Designing a minibinder against acylphosphatase

This site on an acylphosphatase from candidate-phyla bacteria posed a mixed chemical problem. Exposed hydrophobic side chains lay among arginines and lysines, so a binder had to cover a greasy patch while accommodating the positive charge around it.

Target sequence: MKTQLHSVVTGEVQGVMFRDFVQRKARSLGIVGTVKNQPNGSVEVIAVGEKERLEELLKMMHKGPLLTRIRNRVDGISIEWGESTQNFYDFKIIY

Starting binder, 65 residues: MTDAERMFQTAAALVADPNYPQTPELKREAWDEEGDAVLDAIRRSGDRRLLRALERLSARFEAQQ

In silico complex, binder last:
């Protein structure tokens, strides 16, 4: 059963490790999609997979990589559930 | 030496070692695991100096990536 998560992560989250962290955790959870820095300073995540796995990814994104956790840089995460509208075959960072 | 200090030194060795783990991706995964454990131990200890040291180590690790 495949669900889409569309999230926008706000805070000081456009560091080099945040998108890498999301990609690595998504791949380990069997999640496909994209992660992208947005011009307003947020990070957009489009993730497709099983809903329980997507919920695990959300928990990991609230933490972030270690420096993000130490500095408490994640301010918030918006959550939009839906059906997948695109075909993804991997989880990729979009530059 | 406290448990937190001992764990910090293990994490510092990971950052300093160019050959461990063998790939950058494996090193980042090891960092995630080691770093979470070290942070938890430091917070339990209340050692603010060691917390600042971990923050500096984390910034150094990210700069290598």
């Amino acid at each position: 059963m495949k669900t889409q998560l569309h999230s926008v992560v706000t805070g000081e989250v456009q560091g080099v490790m945040f998108r890498d962290f999301v990609q690595r955790k998504a791949r380990s959870l069997g999640i496909v999609g994209t992660v992208k820095n947005q011009p307003n300073g947020s990070v957009e995540v489009i993730a497709v997979g099983e809903k329980e796995r997507l919920e695990e990814l959300l928990k990991m994104m609230h933490k972030g990589p270690l420096l993000t956790r130490i500095r408490n840089r994640v301010d918030g995460i918006s959550i939009e559930w839906g059906e997948s509208t695109q075909n993804f075959y991997d989880f990729k960072i979009i530059y | 030496m406290t448990d937190a200090e001992r764990m910090f030194q293990t994490a510092a060795a990971l950052v300093a070692d160019p050959n461990y783990p063998q790939t950058p991706e494996l090193k980042r995964e090891a960092w995630d695991e080691e770093g979470d454990a070290v942070l938890d131990a430091i917070r339990r200890s209340g050692d603010r100096r060691l917390l600042r040291a971990l923050e500096r180590l984390s910034a150094r690790f990210e700069a290598q990536q």

Every structure and every statement about binding here came from computation, with no experiment behind it.

In the starting model, binder helices 2 and 3 covered the target's Leu66, Leu67 and Ile70, while acidic binder residues paired with its Arg24, Lys25, Arg69 and Arg71. Each candidate was made from, and compared with, the best design so far, called the parent. Mutations always refer to the binder.

1. E55F/S58R decreased predicted affinity sharply. On the parent's helix 3, Glu55 had touched target Ile70 and formed a salt bridge with Arg71, while Ser58 lay against target Leu67. The candidate had no reliable pose; losing an acid and adding a bulky cation could each have hurt.

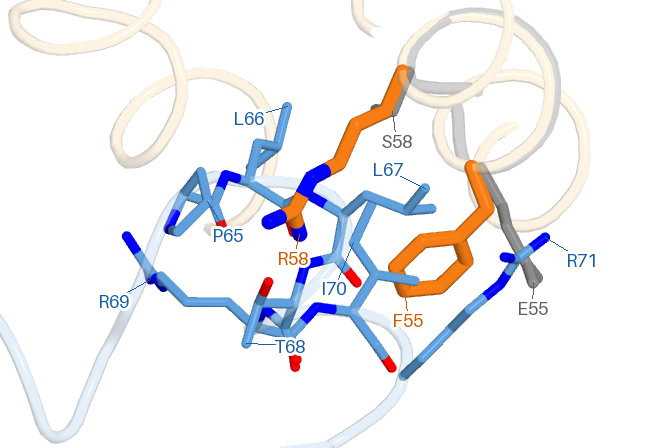
E55F/S58R overlaid on the parent's pose near target Leu67, Ile70 and Arg71, with old side chains gray, new ones orange and target residues blue. Each close-up shows one of several predicted models, with close polar atoms joined by dashes; the text counts only contacts that most of the models share.

2. With W31Q/E55A, predicted affinity decreased greatly. Trp31 on binder helix 2 had covered target Leu66, so the pair removed both an aromatic contact and the bridge to target Arg71. Neither loss could be singled out.

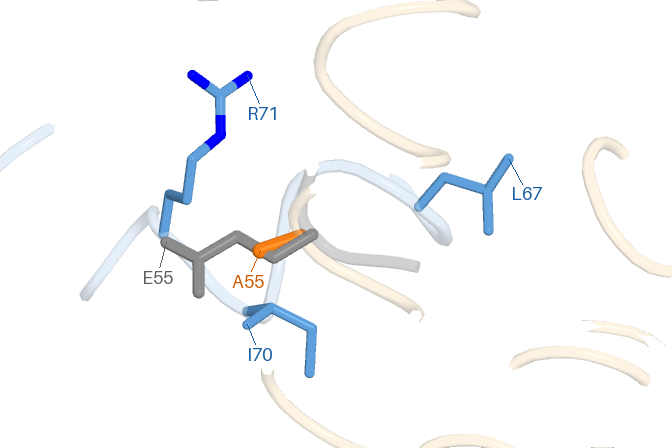
E55A beside target Leu67, Ile70 and Arg71.

3. Q22M/E55F produced a large decrease in predicted affinity. The binder's loop residue Gln22 had made no stable target contact, which cast suspicion on the loss of Glu55, although an indirect effect of the loop remained possible.

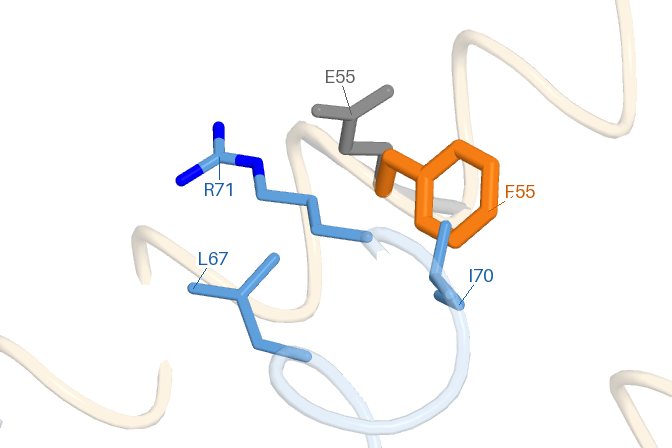
E55F overlaid on the parent's pose, with target Leu67, Ile70 and Arg71.

4. S58V alone decreased predicted affinity steeply, and no dependable complex emerged. Binder Ser58 had rested against target Leu67. Although valine is more hydrophobic, its branched side chain may have been too wide there, and it suits helices poorly.

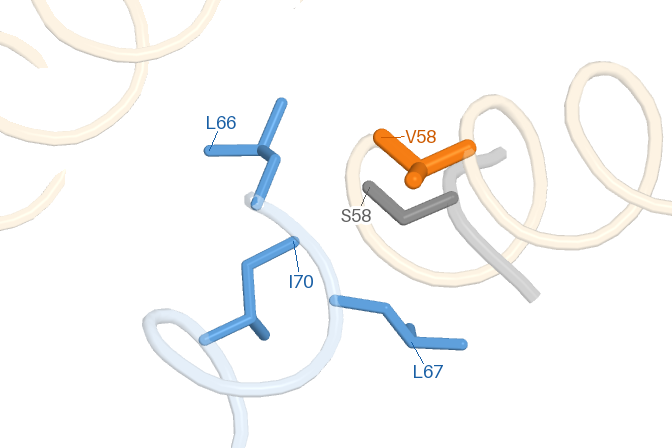
S58V among target Leu66, Leu67 and Ile70.

5. Predicted affinity decreased markedly with L39M. From binder helix 2, Leu39 had contacted target Leu66, Arg69 and Ile70. Methionine kept the nonpolar character, so leucine's compact, branched shape probably mattered.

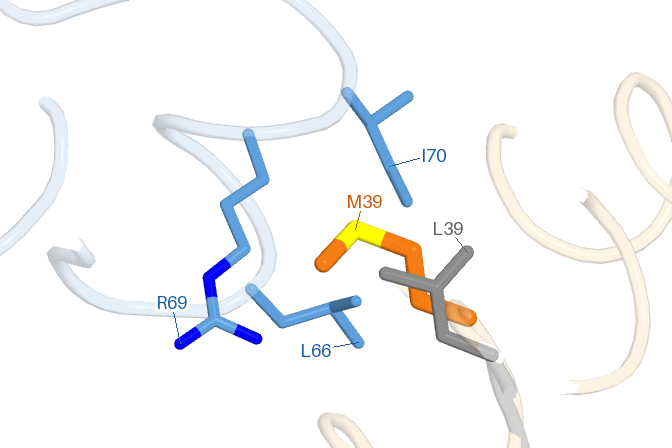
L39M facing target Leu66, Arg69 and Ile70.

6. E29W/D40N brought a large decrease in predicted affinity. On binder helix 2, Glu29 had paired with target Arg24 and Lys25, and Asp40 with target Arg69. Removing both charges plausibly weakened attraction to this basic surface, though the candidate's placement was uncertain.

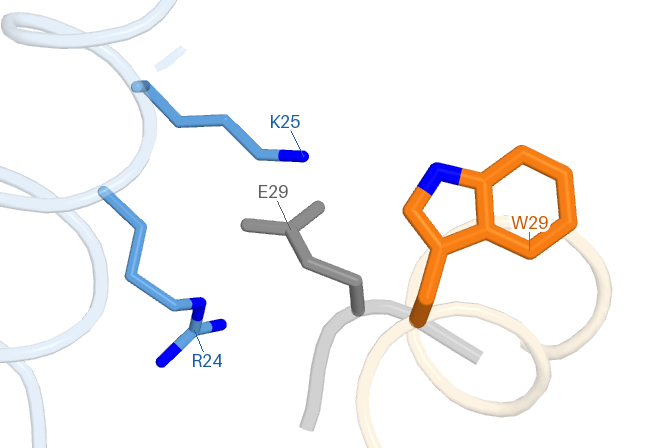
E29W near target Arg24 and Lys25.

7. For R28E/D32E, predicted affinity decreased substantially. On binder helix 2, Arg28 had touched target Met17 and bridged to Asp20, despite lying near Arg24. Binder Asp32 had met target Phe21 and paired with Arg24 and Lys25. The charge reversal may have repelled target Asp20, or the longer acid may have fitted badly.

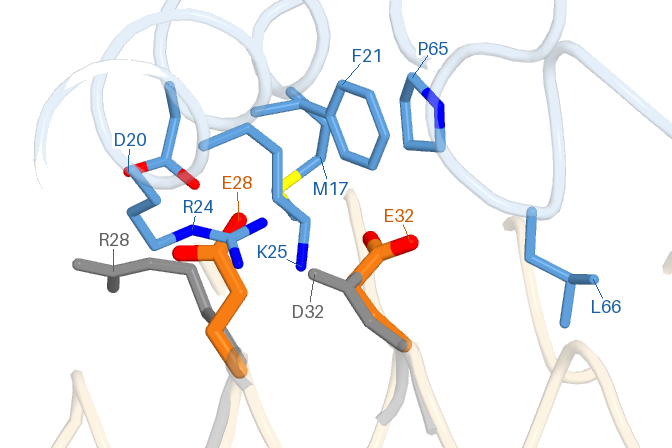
R28E/D32E overlaid on the parent's pose, with target Met17, Asp20, Phe21, Arg24 and Lys25.

8. L54Y strongly decreased predicted affinity. Leu54 on binder helix 3 had nestled against target Leu66 and Ile70. No trustworthy pose was found, but a rigid ring with a polar hydroxyl seemed a poor match for that aliphatic patch.

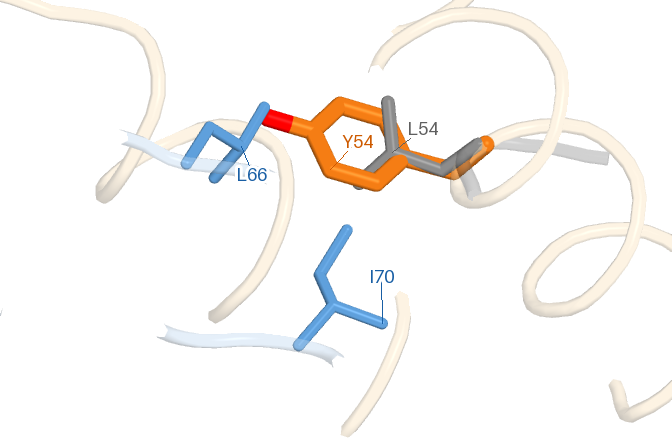
L54Y overlaid on the parent's pose beside target Leu66 and Ile70.

9. L54F/E62D gave a steep decrease in predicted affinity. Glu62 on binder helix 3 had reached target Met17 and Leu67, and aspartate may have fallen short. The result was also consistent with binder position 54 disfavoring aromatic rings.

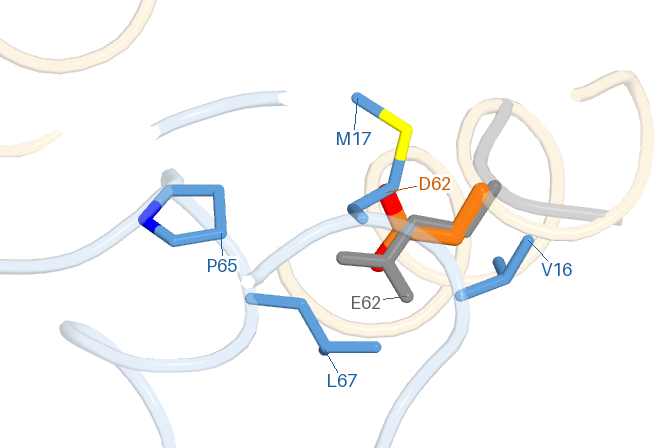
E62D overlaid on the parent's pose near target Met17 and Leu67.

10. E55D/A59V increased predicted affinity, and this candidate became the parent. Binder Asp55 kept the contact with target Ile70 and the salt bridge with Arg71. One helical turn along, Ala59 had only grazed target Leu67 and Arg71, whereas Val59 packed against Leu67. Added hydrophobic contact with the charge preserved was a plausible explanation, but neither mutation was tested alone.

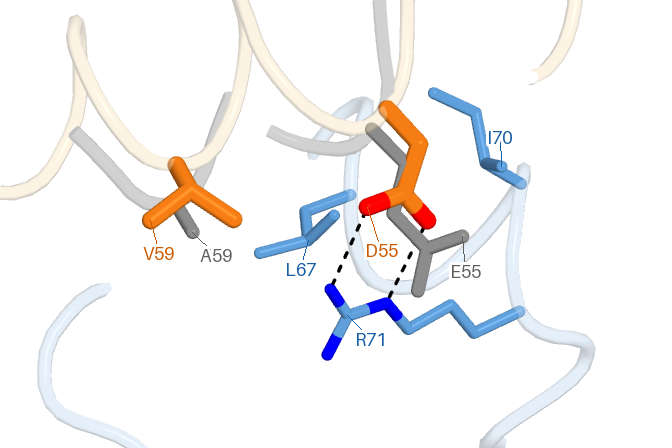
E55D/A59V beside target Leu67, Ile70 and Arg71.

11. On the new parent, L39M decreased predicted affinity sharply. Binder Leu39 had still lain against target Leu66, Arg69 and Ile70, and the repeated result strengthened the inference that shape mattered there.

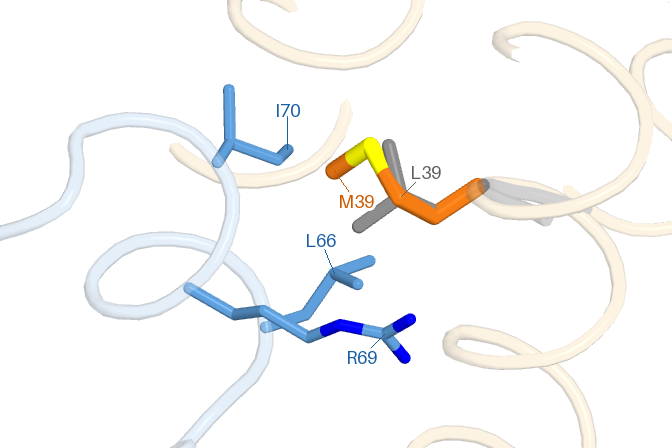
L39M overlaid on the parent's pose, with target Leu66, Arg69 and Ile70.

12. Q22F/S58R led to a large decrease in predicted affinity, with no convincing complex. Arginine in place of the small binder Ser58 may have crowded target Leu67 or been repelled by nearby arginines, although the loop mutation could also have contributed.

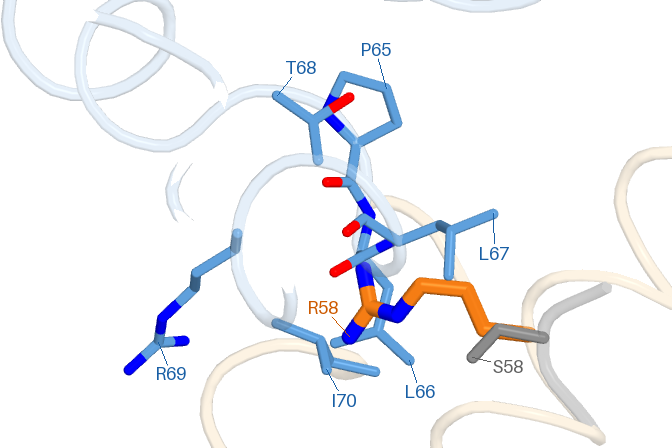
S58R overlaid on the parent's pose near target Leu66, Leu67, Arg69 and Ile70.

13. With Q22S, predicted affinity decreased greatly. Neither side chain contacted the target consistently, yet contacts disappeared elsewhere: binder Arg28 lost its bridge to target Asp20, binder Asp32 left target Phe21, and binder Glu62 left target Leu67. The loop may have helped position the helices, so its mutations in candidates 3 and 12 could not be assumed harmless.

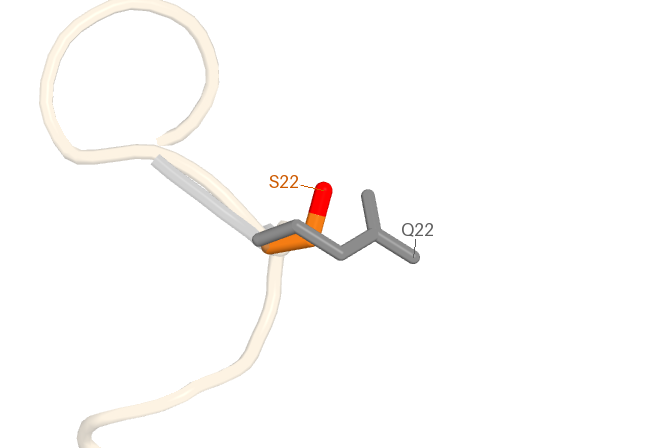
Q22S with the parent laid onto the candidate's pose and no target residue close enough to draw.

14. D55A decreased predicted affinity by a wide margin. Binder Asp55 had touched target Ile70 and paired with Arg71. This mutation isolated the position, suggesting that its acid was an important anchor and that its loss had also hurt candidates 1 to 3.

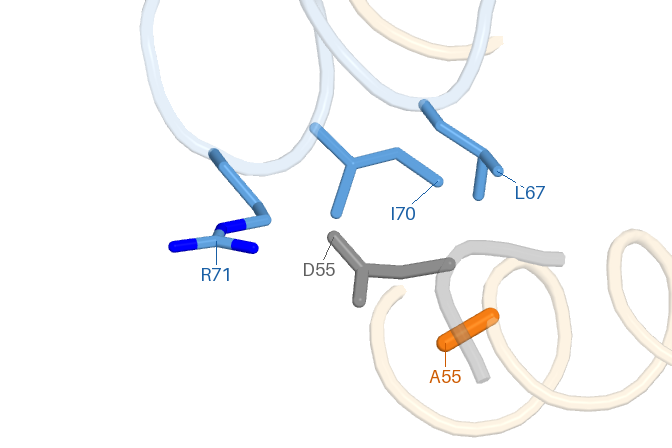
D55A near target Leu67, Ile70 and Arg71.

15. Predicted affinity increased with S58A, which was carried forward. Like serine, alanine sat against target Leu67. It probably helped by removing a hydroxyl from a nonpolar contact and favoring the helix, without the bulk of valine or arginine.

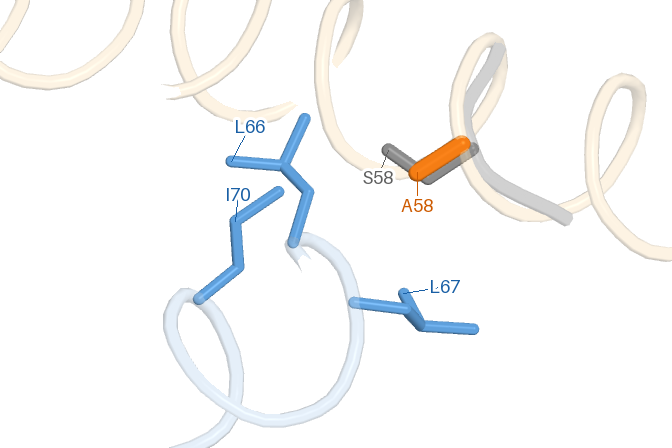
S58A among target Leu66, Leu67 and Ile70.

16. R43A/D55I caused a large decrease in predicted affinity. Arg43 on binder helix 2 had stood near target Arg69, so alanine might have eased repulsion. Any such benefit was apparently outweighed by losing the acid that paired with target Arg71.

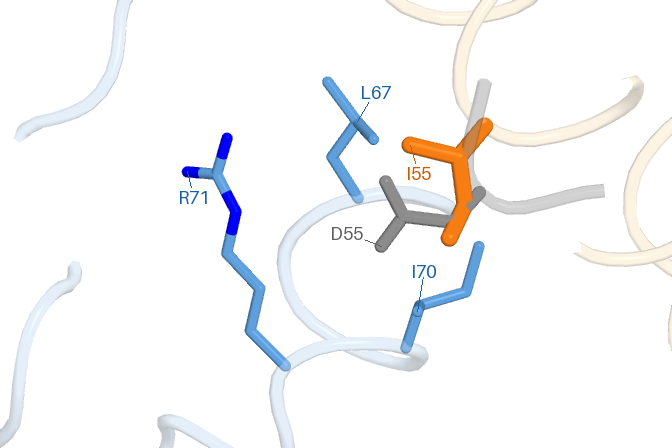
D55I beside target Leu67, Ile70 and Arg71.

17. After E29Y/D40I, predicted affinity decreased steeply. As in candidate 6, the binder gave up acids that had bridged to target Arg24, Lys25 and Arg69, and it could not be placed reliably. Which acid mattered more remained unresolved.

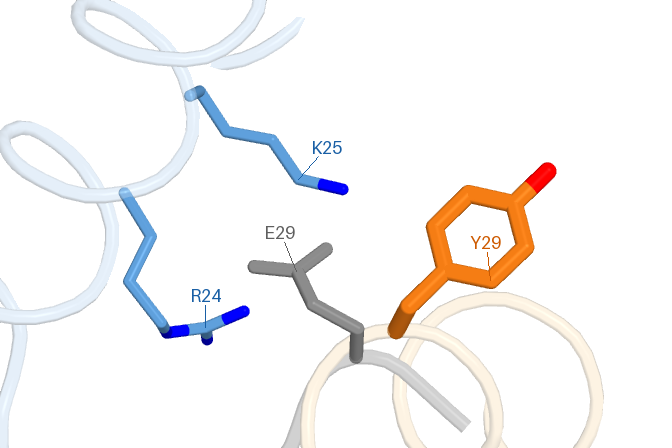
E29Y near target Arg24 and Lys25.

18. R44E/F61W increased predicted affinity, and both mutations were kept. Neither binder position 44 on helix 2 nor 61 on helix 3 held a lasting target contact, before or after, so contacts did not explain the gain. A more negative binder or altered internal packing might have helped.

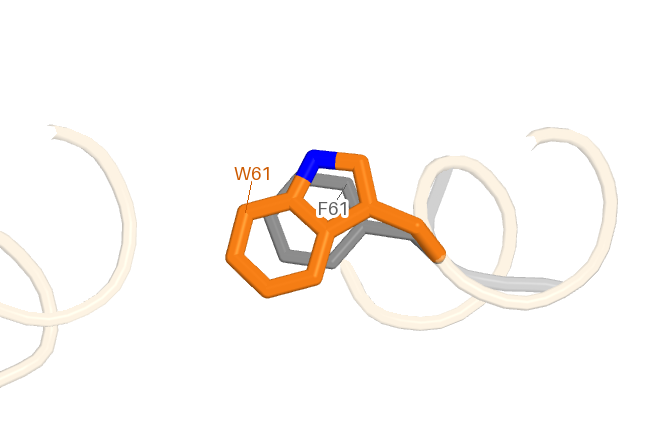
F61W, with no target residue close enough to draw.

Candidate 18 was the best design overall. It carried E55D/A59V, S58A and R44E/F61W, and its predicted affinity was far above that of the start.

Final sequence: MTDAERMFQTAAALVADPNYPQTPELKREAWDEEGDAVLDAIRESGDRRLLRALDRLAVRWEAQQ

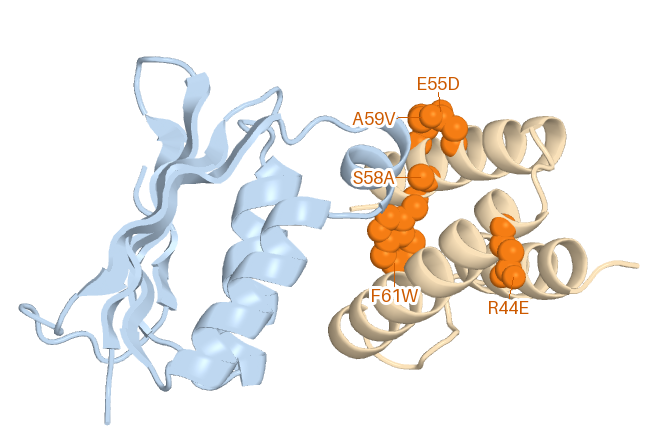
The final complex, with the target pale blue, the binder pale orange and side chains that differ from the start as orange spheres.

For this target, the predictions favored a closely fitted hydrophobic center. Binder Trp31, Leu39 and Leu54 covered target Leu66, and both leucines also met Ile70. Target Leu67 was best served by a small alanine at binder position 58, accompanied by valine at 59, while binder Glu62 and Gln65 reached target Met17.

Around that center, the predictions favored acids: binder Asp32 for target Arg24 and Lys25, Asp36 and Asp40 for target Arg69, and, on the most direct evidence, Asp55 for target Arg71. The starting salt bridges of binder Arg28 and Glu29 were absent from the confidently modelled final interface, leaving their importance less certain. The changes to avoid, by these predictions, were neutralizing the interface acids, enlarging binder position 58, placing methionine at 39 or an aromatic ring at 54, and replacing Gln22 merely because it lacked a target contact.